The target is an HK97 gp10 family phage protein from Streptomonospora.

Target sequence: MRNHDRLTPSQQEALLREIGRTLVKAAPRNWDELTLECDALFDFSTTKATAVLDDGSTEQVSTPAEVAVKLGQLRAGMYSPGKGTWYKAVYRVTRPGRFKVHYSYDEEPSFPIPTHDHDFLVDSRVYPRDNDATPDWLRRRLAAALEAEAIAKANGN

Starting nanobody, numbered sequentially along the chain: QVQLQESGGGLVQAGGSLRLSCAASGRTSSLAWMGWFRKAPGKEREFVAAIYLGDGYRYYADSVKGRFAFSRDNAKNTVYLQMNSLKPEDTAVYYCVASDDVLDFDDPDNPDLYWGQGTQVTVSS

Here is the predicted structure of the unmutated complex.
């Protein structure tokens, strides 16, 4: 009962529906399919939204900041002890308003600005994973971050 | 609360036409979709047509595409379904439907849909 950060399936769906409503309201005329891609860590995330129009052309969709807030709530609320949370989400809406979402727990997130290994260590301290739930790329980043932190501490930082 | 009032049903010969009307009243300012479902004897309710009120986008089931045309009277919160080239398999009770939600309008089991009482359309050979 007393895990107030964990979302029930109904609460997750409510957030997903709010995201979908916001996307549809932001969408251009004659959109046929909307795609929202999210890559996230604890300290930062990126979102990119695109529309496929009824003529087959593609257009970027500018999303309100509330979309990122709701995705952050979703990511935090889907944390499972020892299993972490997802790094990437792909949310898709098709006419007349069906949506689907895919979460990736093990795929390395992609950001337009270079990340530091420490960014993953910060995230992993908030959303810990057991060893068997830690993909090799994450293991390497965490090891490098811990080594750099130990060096910095030894030098009086 | 939203109330929906259908009209325009009736008996028509195959190949003929009918025009259904649906007027929405009550708390209509938040409506996202209006449209039509139908229920034929022995069949599940099926989606027929819808209009997104935000941009006027019209969506049709494959079975009626090219034969049915959706229009809207913006001043009256009224939508119309012009049904042409009617076939006996179009025989059904037609329901006007509305939703505040931009999602899942084509799902007849969506509990957030507002339903009219229905109007009978009968197409004879």
């Amino acid at each position: 009962m007393r895990n107030h950060d964990r979302l029930t399936p109904s609460q997750q769906e409510a957030l997903l529906r709010e995201i979908g409503r916001t996307l549809v309201k932001a969408a251009p005329r004659n959109w046929d399919e909307l795609t929202l891609e999210c890559d996230a860590l604890f300290d930062f995330s990126t979102t990119k939204a695109t529309a496929v129009l009824d003529d087959g052309s593609t257009e970027q969709v500018s999303t309100p900041a509330e979309v990122a807030v709701k995705l952050g709530q979703l990511r935090a609320g889907m944390y499972s002890p020892g299993k972490g949370t997802w790094y990437k989400a792909v949310y898709r809406v098709t006419r007349p308003g069906r949506f689907k979402v895919h979460y990736s727990y093990d795929e390395e997130p992609s950001f337009p600005i270079p990340t530091h290994d420490h960014d993953f260590l910060v995230d992993s301290r908030v959303y810990p994973r057991d060893n068997d739930a830690t993909p090799d790329w994450l293991r390497r980043r965490l090891a490098a971050a811990l080594e750099a932190e130990a060096i910095a501490k030894a030098n009086g930082n | 609360q939203v109330q929906l009032q259908e009209s325009g049903g009736g008996l028509v010969q195959a190949g003929g036409s009918l025009r259904l009307s649906c007027a929405a009243s009550g708390r209509t300012s938040s409506l996202a979709w209006m449209g039509w479902f139908r229920k034929a004897p022995g069949k599940e309710r099926e989606f027929v047509a819808a209009i997104y009120l935000g941009d006027g986008y019209r969506y049709y089931a494959d079975s009626v595409k090219g034969r049915f045309a959706f229009s809207r009277d913006n001043a009256k919160n009224t939508v119309y379904l012009q049904m042409n080239s009617l076939k006996p398999e179009d025989t059904a009770v037609y329901y006007c439907v509305a939703s505040d939600d931009v999602l899942d309008f084509d799902d007849p089991d969506n509990p957030d849909l507002y339903w009219g009482q229905g109007t009978q359309v009968t197409v004879s050979s």

All the structures and binding effects described here are computed predictions, and none has been measured.

## Step 1: Y57N and Y59R

Two tyrosines in the nanobody's CDR2 change together, to a small amide and a long, positive side chain. The starting design, our first template, has no reliable placement on the target, so neither has known contacts.

The pair is expected to hurt binding. The variant's placement is also uncertain, and neither mutation can be blamed alone.

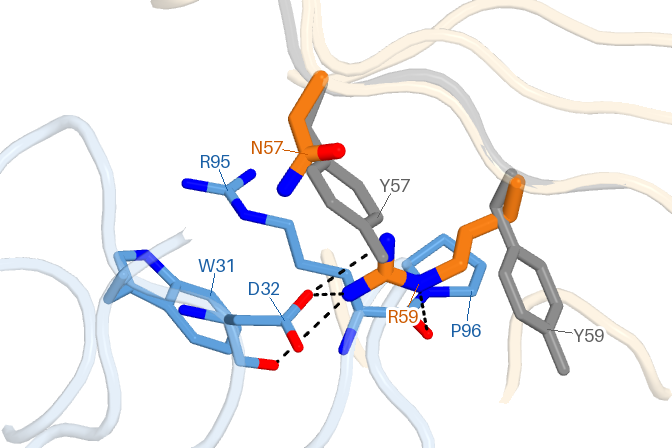
Y57N and Y59R near target W31, R95 and P96, with the old binder laid onto the new pose; in close-ups, old side chains are gray, new ones orange and target residues blue. Only one of the repeated predictions is pictured each time, with dashes for its possible hydrogen bonds; the text goes by what most predictions agree on, which may be fewer bonds.

## Step 2: W33F

W33, in CDR1, has no established contacts, and phenylalanine gives it a smaller aromatic ring. Predicted binding is about unchanged. The pose remains unresolved, and we keep the template.

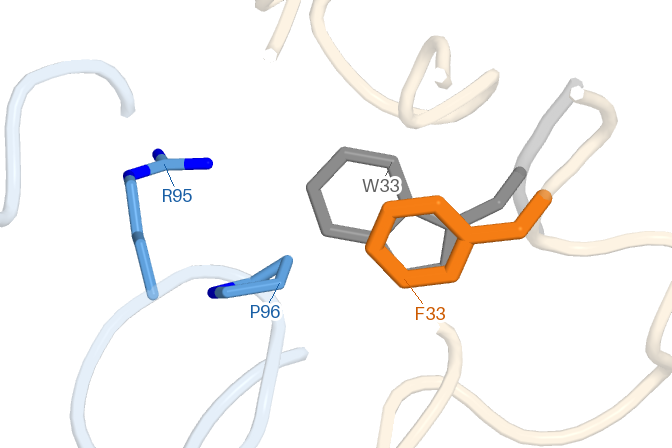
W33F with target R95 and P96.

## Step 3: Y52R and V102F

This step puts a positive charge in CDR2 and a large ring in CDR3, replacing residues whose partners are unknown. Computed binding goes down. With no trustworthy pose, the contacts offer no explanation.

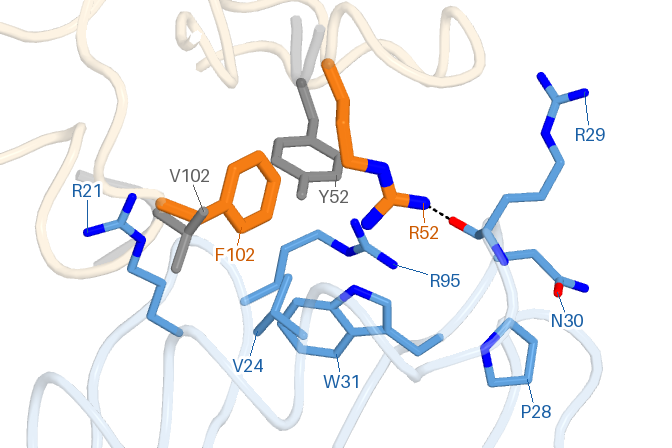
Y52R and V102F with target residues including V24, R29, W31 and R95.

## Step 4: D101G

Glycine removes the acidic side chain of D101, a CDR3 residue with no assigned partner. The mutation is predicted to destabilize the complex. Lost charge or a floppier loop could be responsible, but the pose is too uncertain to say.

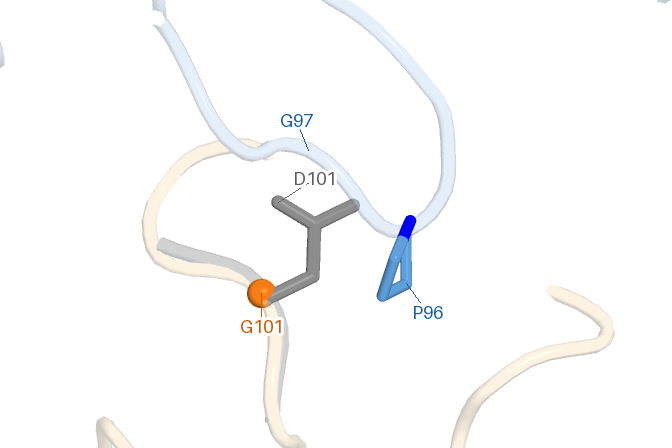
D101G near target P96 and G97, with the old binder laid onto the new pose.

## Step 5: Y57F

Back in CDR2, where contacts are still undefined, Y57 loses only its hydroxyl. Predicted binding stays about level, again without a clear pose. The hydroxyl seems to matter little in this template.

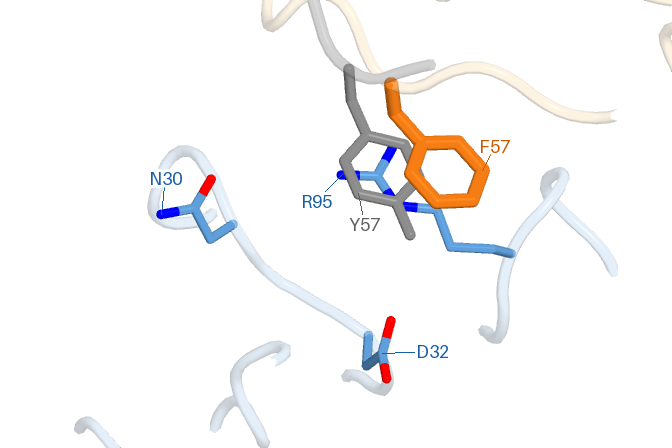
Y57F with target N30, D32 and R95.

## Step 6: D101Y

D101, still without a known partner, becomes a bulky aromatic. Predicted binding is reduced, and the pose stays uncertain. Both a tiny and a large neutral replacement have now fallen short, hinting that the charge matters.

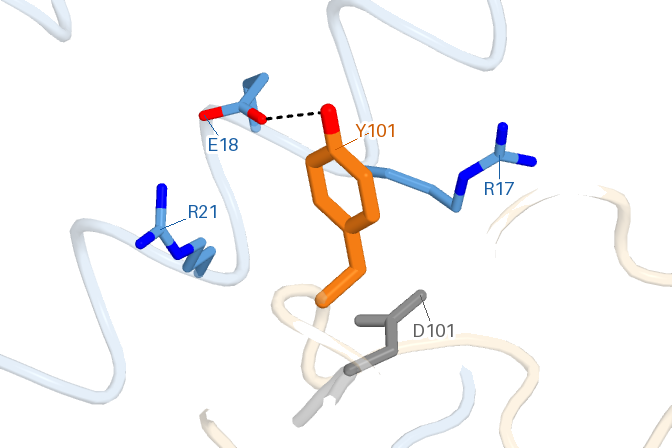
D101Y with target R17, E18 and R21.

## Step 7: L103G

This mutation strips a hydrophobic side chain from CDR3, at a position we cannot yet place on the target. It is expected to hurt. Leucine may supply useful nonpolar surface, though no dependable pose confirms that.

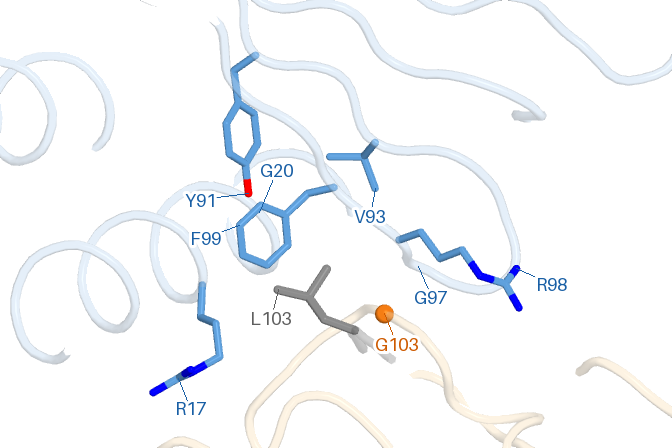
L103G with target residues including R17, G20, V93 and F99.

## Step 8: V102F

The phenylalanine from step 3 now replaces V102 alone, again with no starting contacts to compare. Computed binding drops. The ring may be too bulky, but the variant has no settled pose to show it.

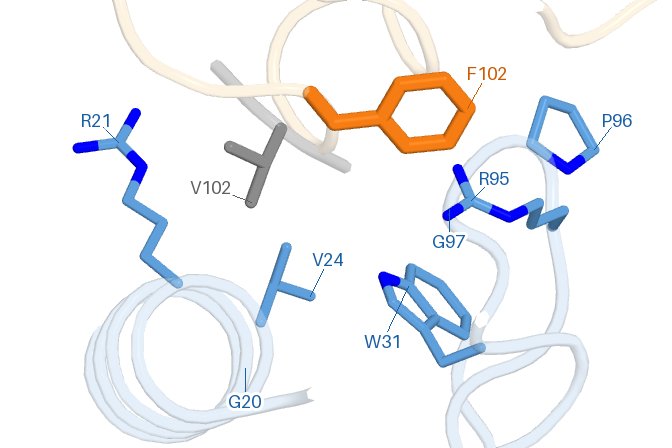
V102F with target residues including R21, V24, W31 and G97.

## Step 9: Y52R

The other half of step 3 swaps Y52, whose contacts are unknown, for arginine. This is predicted to destabilize the complex, and the unresolved pose leaves the cause open. Each half is therefore unfavorable alone, and the starting design remains the template.

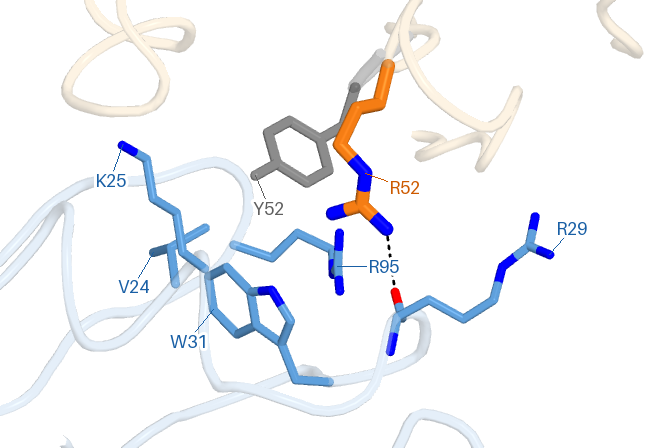
Y52R with target residues including K25, R29, W31 and R95.

## Step 10: V102I and D112Y

In CDR3, V102 grows by one carbon and D112 trades its charge for an aromatic ring. Neither has defined contacts beforehand.

Predicted binding is improved, and this variant becomes the template. It also has a credible pose. The binder's I102 rests against target V24, W31 and G97, while its Y112 lies against target R17, on a helix. Isoleucine plausibly fills a nonpolar patch, and a tyrosine ring can stack on arginine, but this step cannot divide the credit.

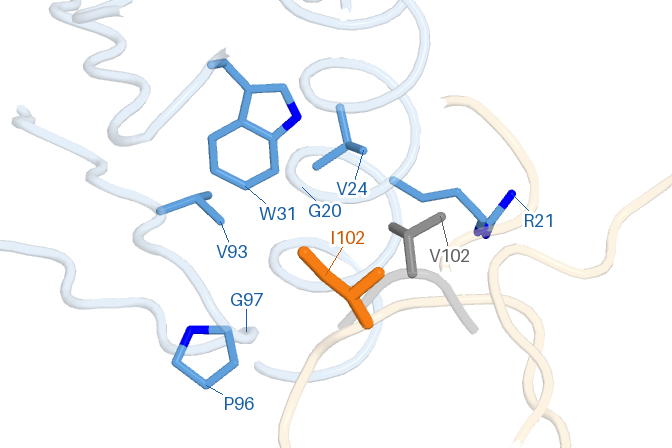
V102I with target residues including V24, W31 and G97.

## Step 11: W33S

The binder's W33 makes no consistent contact with the target. Serine replaces its double ring with a small polar group.

Computed binding goes up sharply, and S33 joins the template. It has no consistent contact either, but CDR3's contacts shift. The binder's L103 gains target G20, and its D104 gains target F99 and no longer sits close to the like charge of target E13. Binder F105 loses its contacts with target P96 and G97.

The effect is probably indirect: removing bulk may let CDR3 settle better. Phenylalanine, neutral in the earlier template, may have been too large to do the same.

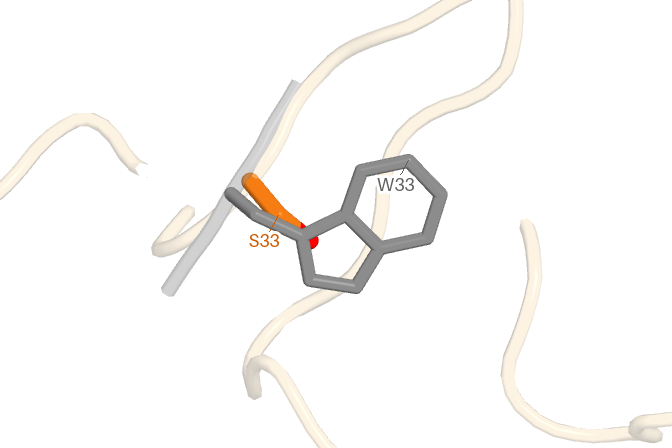
W33S, with no target residue close enough to be drawn.

## Step 12: D101Q

The binder's D101 forms salt bridges with target R17 and R21, a helical turn apart, and also leans against R21. Glutamine is polar but longer and uncharged.

The mutation is expected to hurt badly, and the pose becomes unreliable. Together with the glycine and tyrosine results, this suggests that the arginines call for a negative charge here.

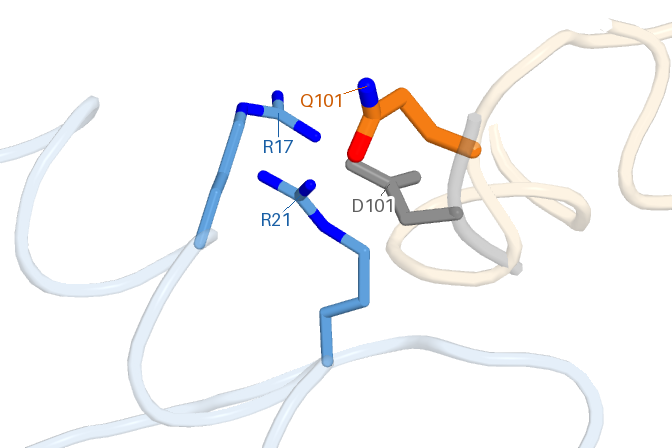
D101Q with target R17 and R21.

## Step 13: I102F and Y112N

The binder's I102, which touches target V24 and W31, becomes a ring. Its Y112, which lies against target R17, becomes a small amide.

Predicted binding is greatly reduced, and no clear pose survives. Crowding at 102 would fit step 8, but losing the ring at 112 could matter as much.

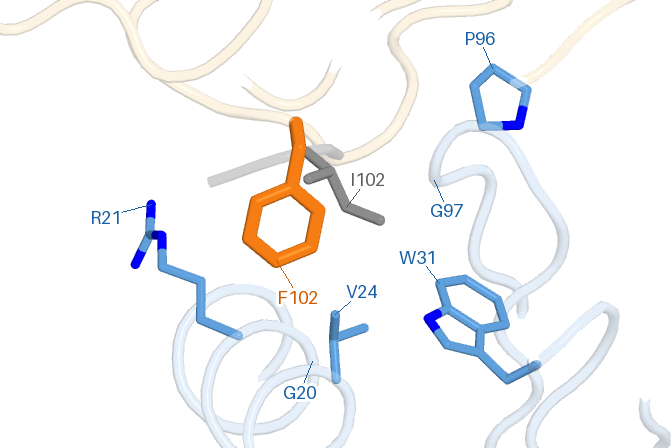
I102F with target residues including R21, V24 and W31.

## Step 14: D55P

In CDR2, D55 forms a salt bridge with R95 on a target loop. Proline removes the charge and restricts the backbone.

This is predicted to destabilize the complex severely, leaving the binder's placement uncertain. Either the lost salt bridge or a distorted CDR2 could account for it.

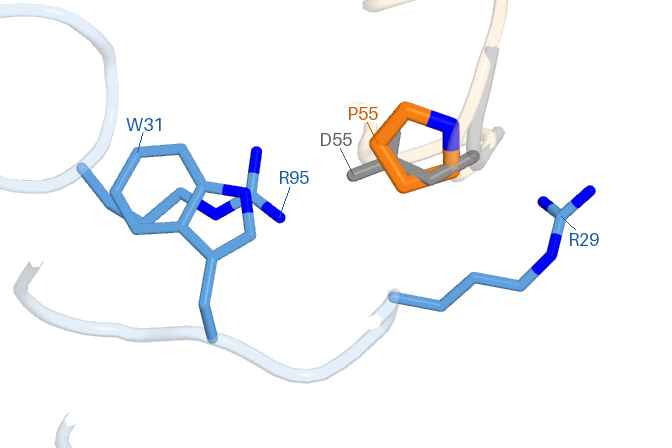
D55P near target R29, W31 and R95, with the variant laid onto the earlier design's pose.

## Step 15: Y112D

The binder's Y112, still lying against target R17, returns to its original aspartate. Computed binding falls steeply.

D112 does form a salt bridge with R17, but binder D104 is again close to target E13. The ring's broad contact may be worth more than an extra ion pair, and another acid may push CDR3 into a less favorable arrangement. This reversion shows that Y112 matters to the prediction in its own right.

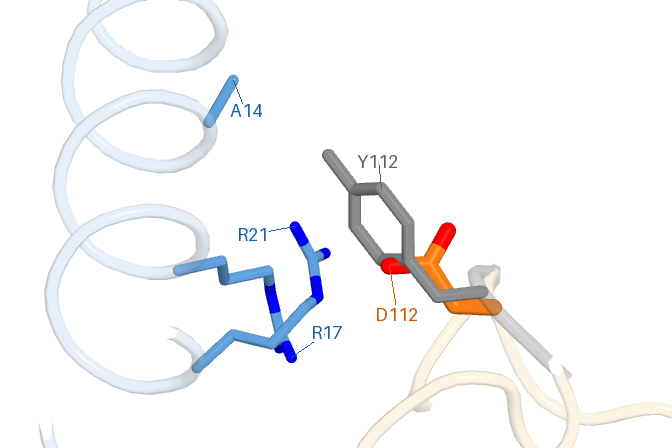
Y112D with target A14, R17 and R21.

## Step 16: D55G

The binder's D55, partner of target R95, now becomes flexible glycine. Predicted binding is much reduced.

G55 only grazes target R29, and a new contact between binder I102 and target G97 does not compensate. Glycine and proline have opposite effects on the backbone yet both lose the salt bridge, making that the likeliest shared cause.

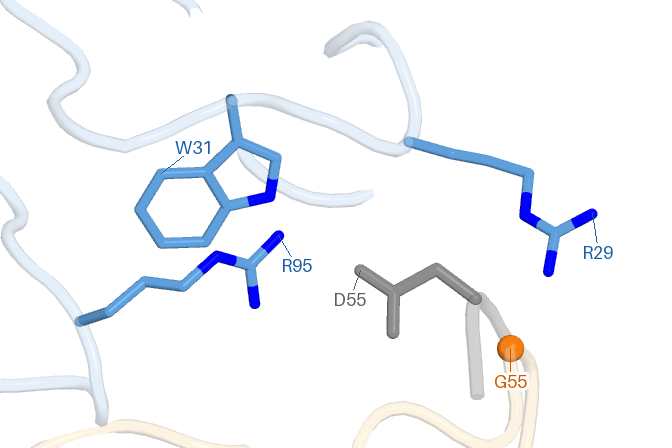
D55G with target R29, W31 and R95.

## Step 17: L103F

The binder's L103 sits between the target's helix (R17, G20) and strands (V93, F99), and makes a backbone hydrogen bond to R17. Phenylalanine offers a larger, flatter surface.

The mutation is expected to help greatly and is carried forward. F103 keeps all four neighbors and adds target G97 and R98. Binder I102 also gains G97, and binder D104 forms a salt bridge with R98. The backbone hydrogen bond is lost, as are D101's salt bridge with target R21 and D104's contact with target F99.

The ring probably fills the space left by the target's side-chain-free G20 and G97 better than leucine does. That fits the predicted loss with glycine in step 7.

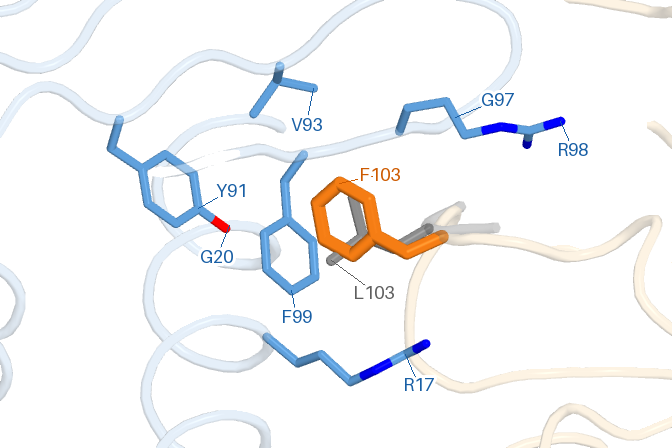
L103F with target residues including R17, G20, V93, G97, R98 and F99.

## What this target wants

The best design carries W33S, V102I, L103F and D112Y. It has a confidently modelled interface, and its predicted binding is far better than the start's.

Final sequence: QVQLQESGGGLVQAGGSLRLSCAASGRTSSLASMGWFRKAPGKEREFVAAIYLGDGYRYYADSVKGRFAFSRDNAKNTVYLQMNSLKPEDTAVYYCVASDDIFDFDDPDNPYLYWGQGTQVTVSS

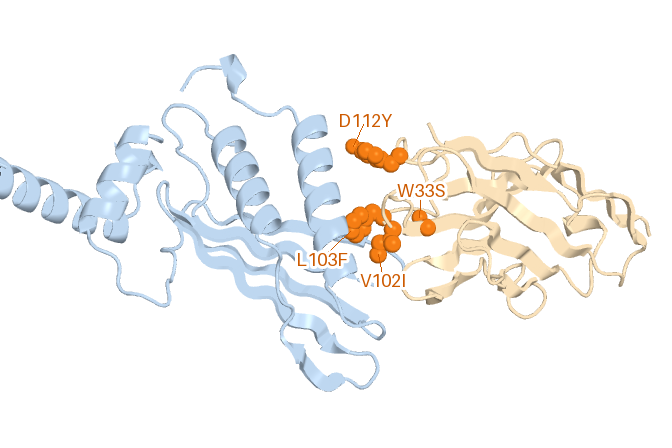
The whole final complex, with the target pale blue, the binder pale orange and side chains that differ from the start as orange spheres.

The predictions favor a hydrophobic center in CDR3: a branched aliphatic residue at 102 against target V24 and W31, and an aromatic ring at 103 between helix and strands. Around it, acids meet the target's arginines. Binder D101 pairs with R17, D104 with R17 and R98, D106 with R98, and D55 with R95, though only D101 and D55 were tested by mutation.

In CDR2, the backbone of G54 and D55 hydrogen bonds to target R29, while Y52, Y57 and Y59 gather around target P96. These tyrosines were varied only before a pose emerged, so their requirements are less certain.

The predictions also favor tyrosine at 112, even over a salt bridge, and a small residue at 33, which has no steady target contact. They argue against removing the charge at 55 or 101, placing phenylalanine at 102 or arginine at 52, and trimming 103 to glycine. They also suggest keeping binder acids away from target E13.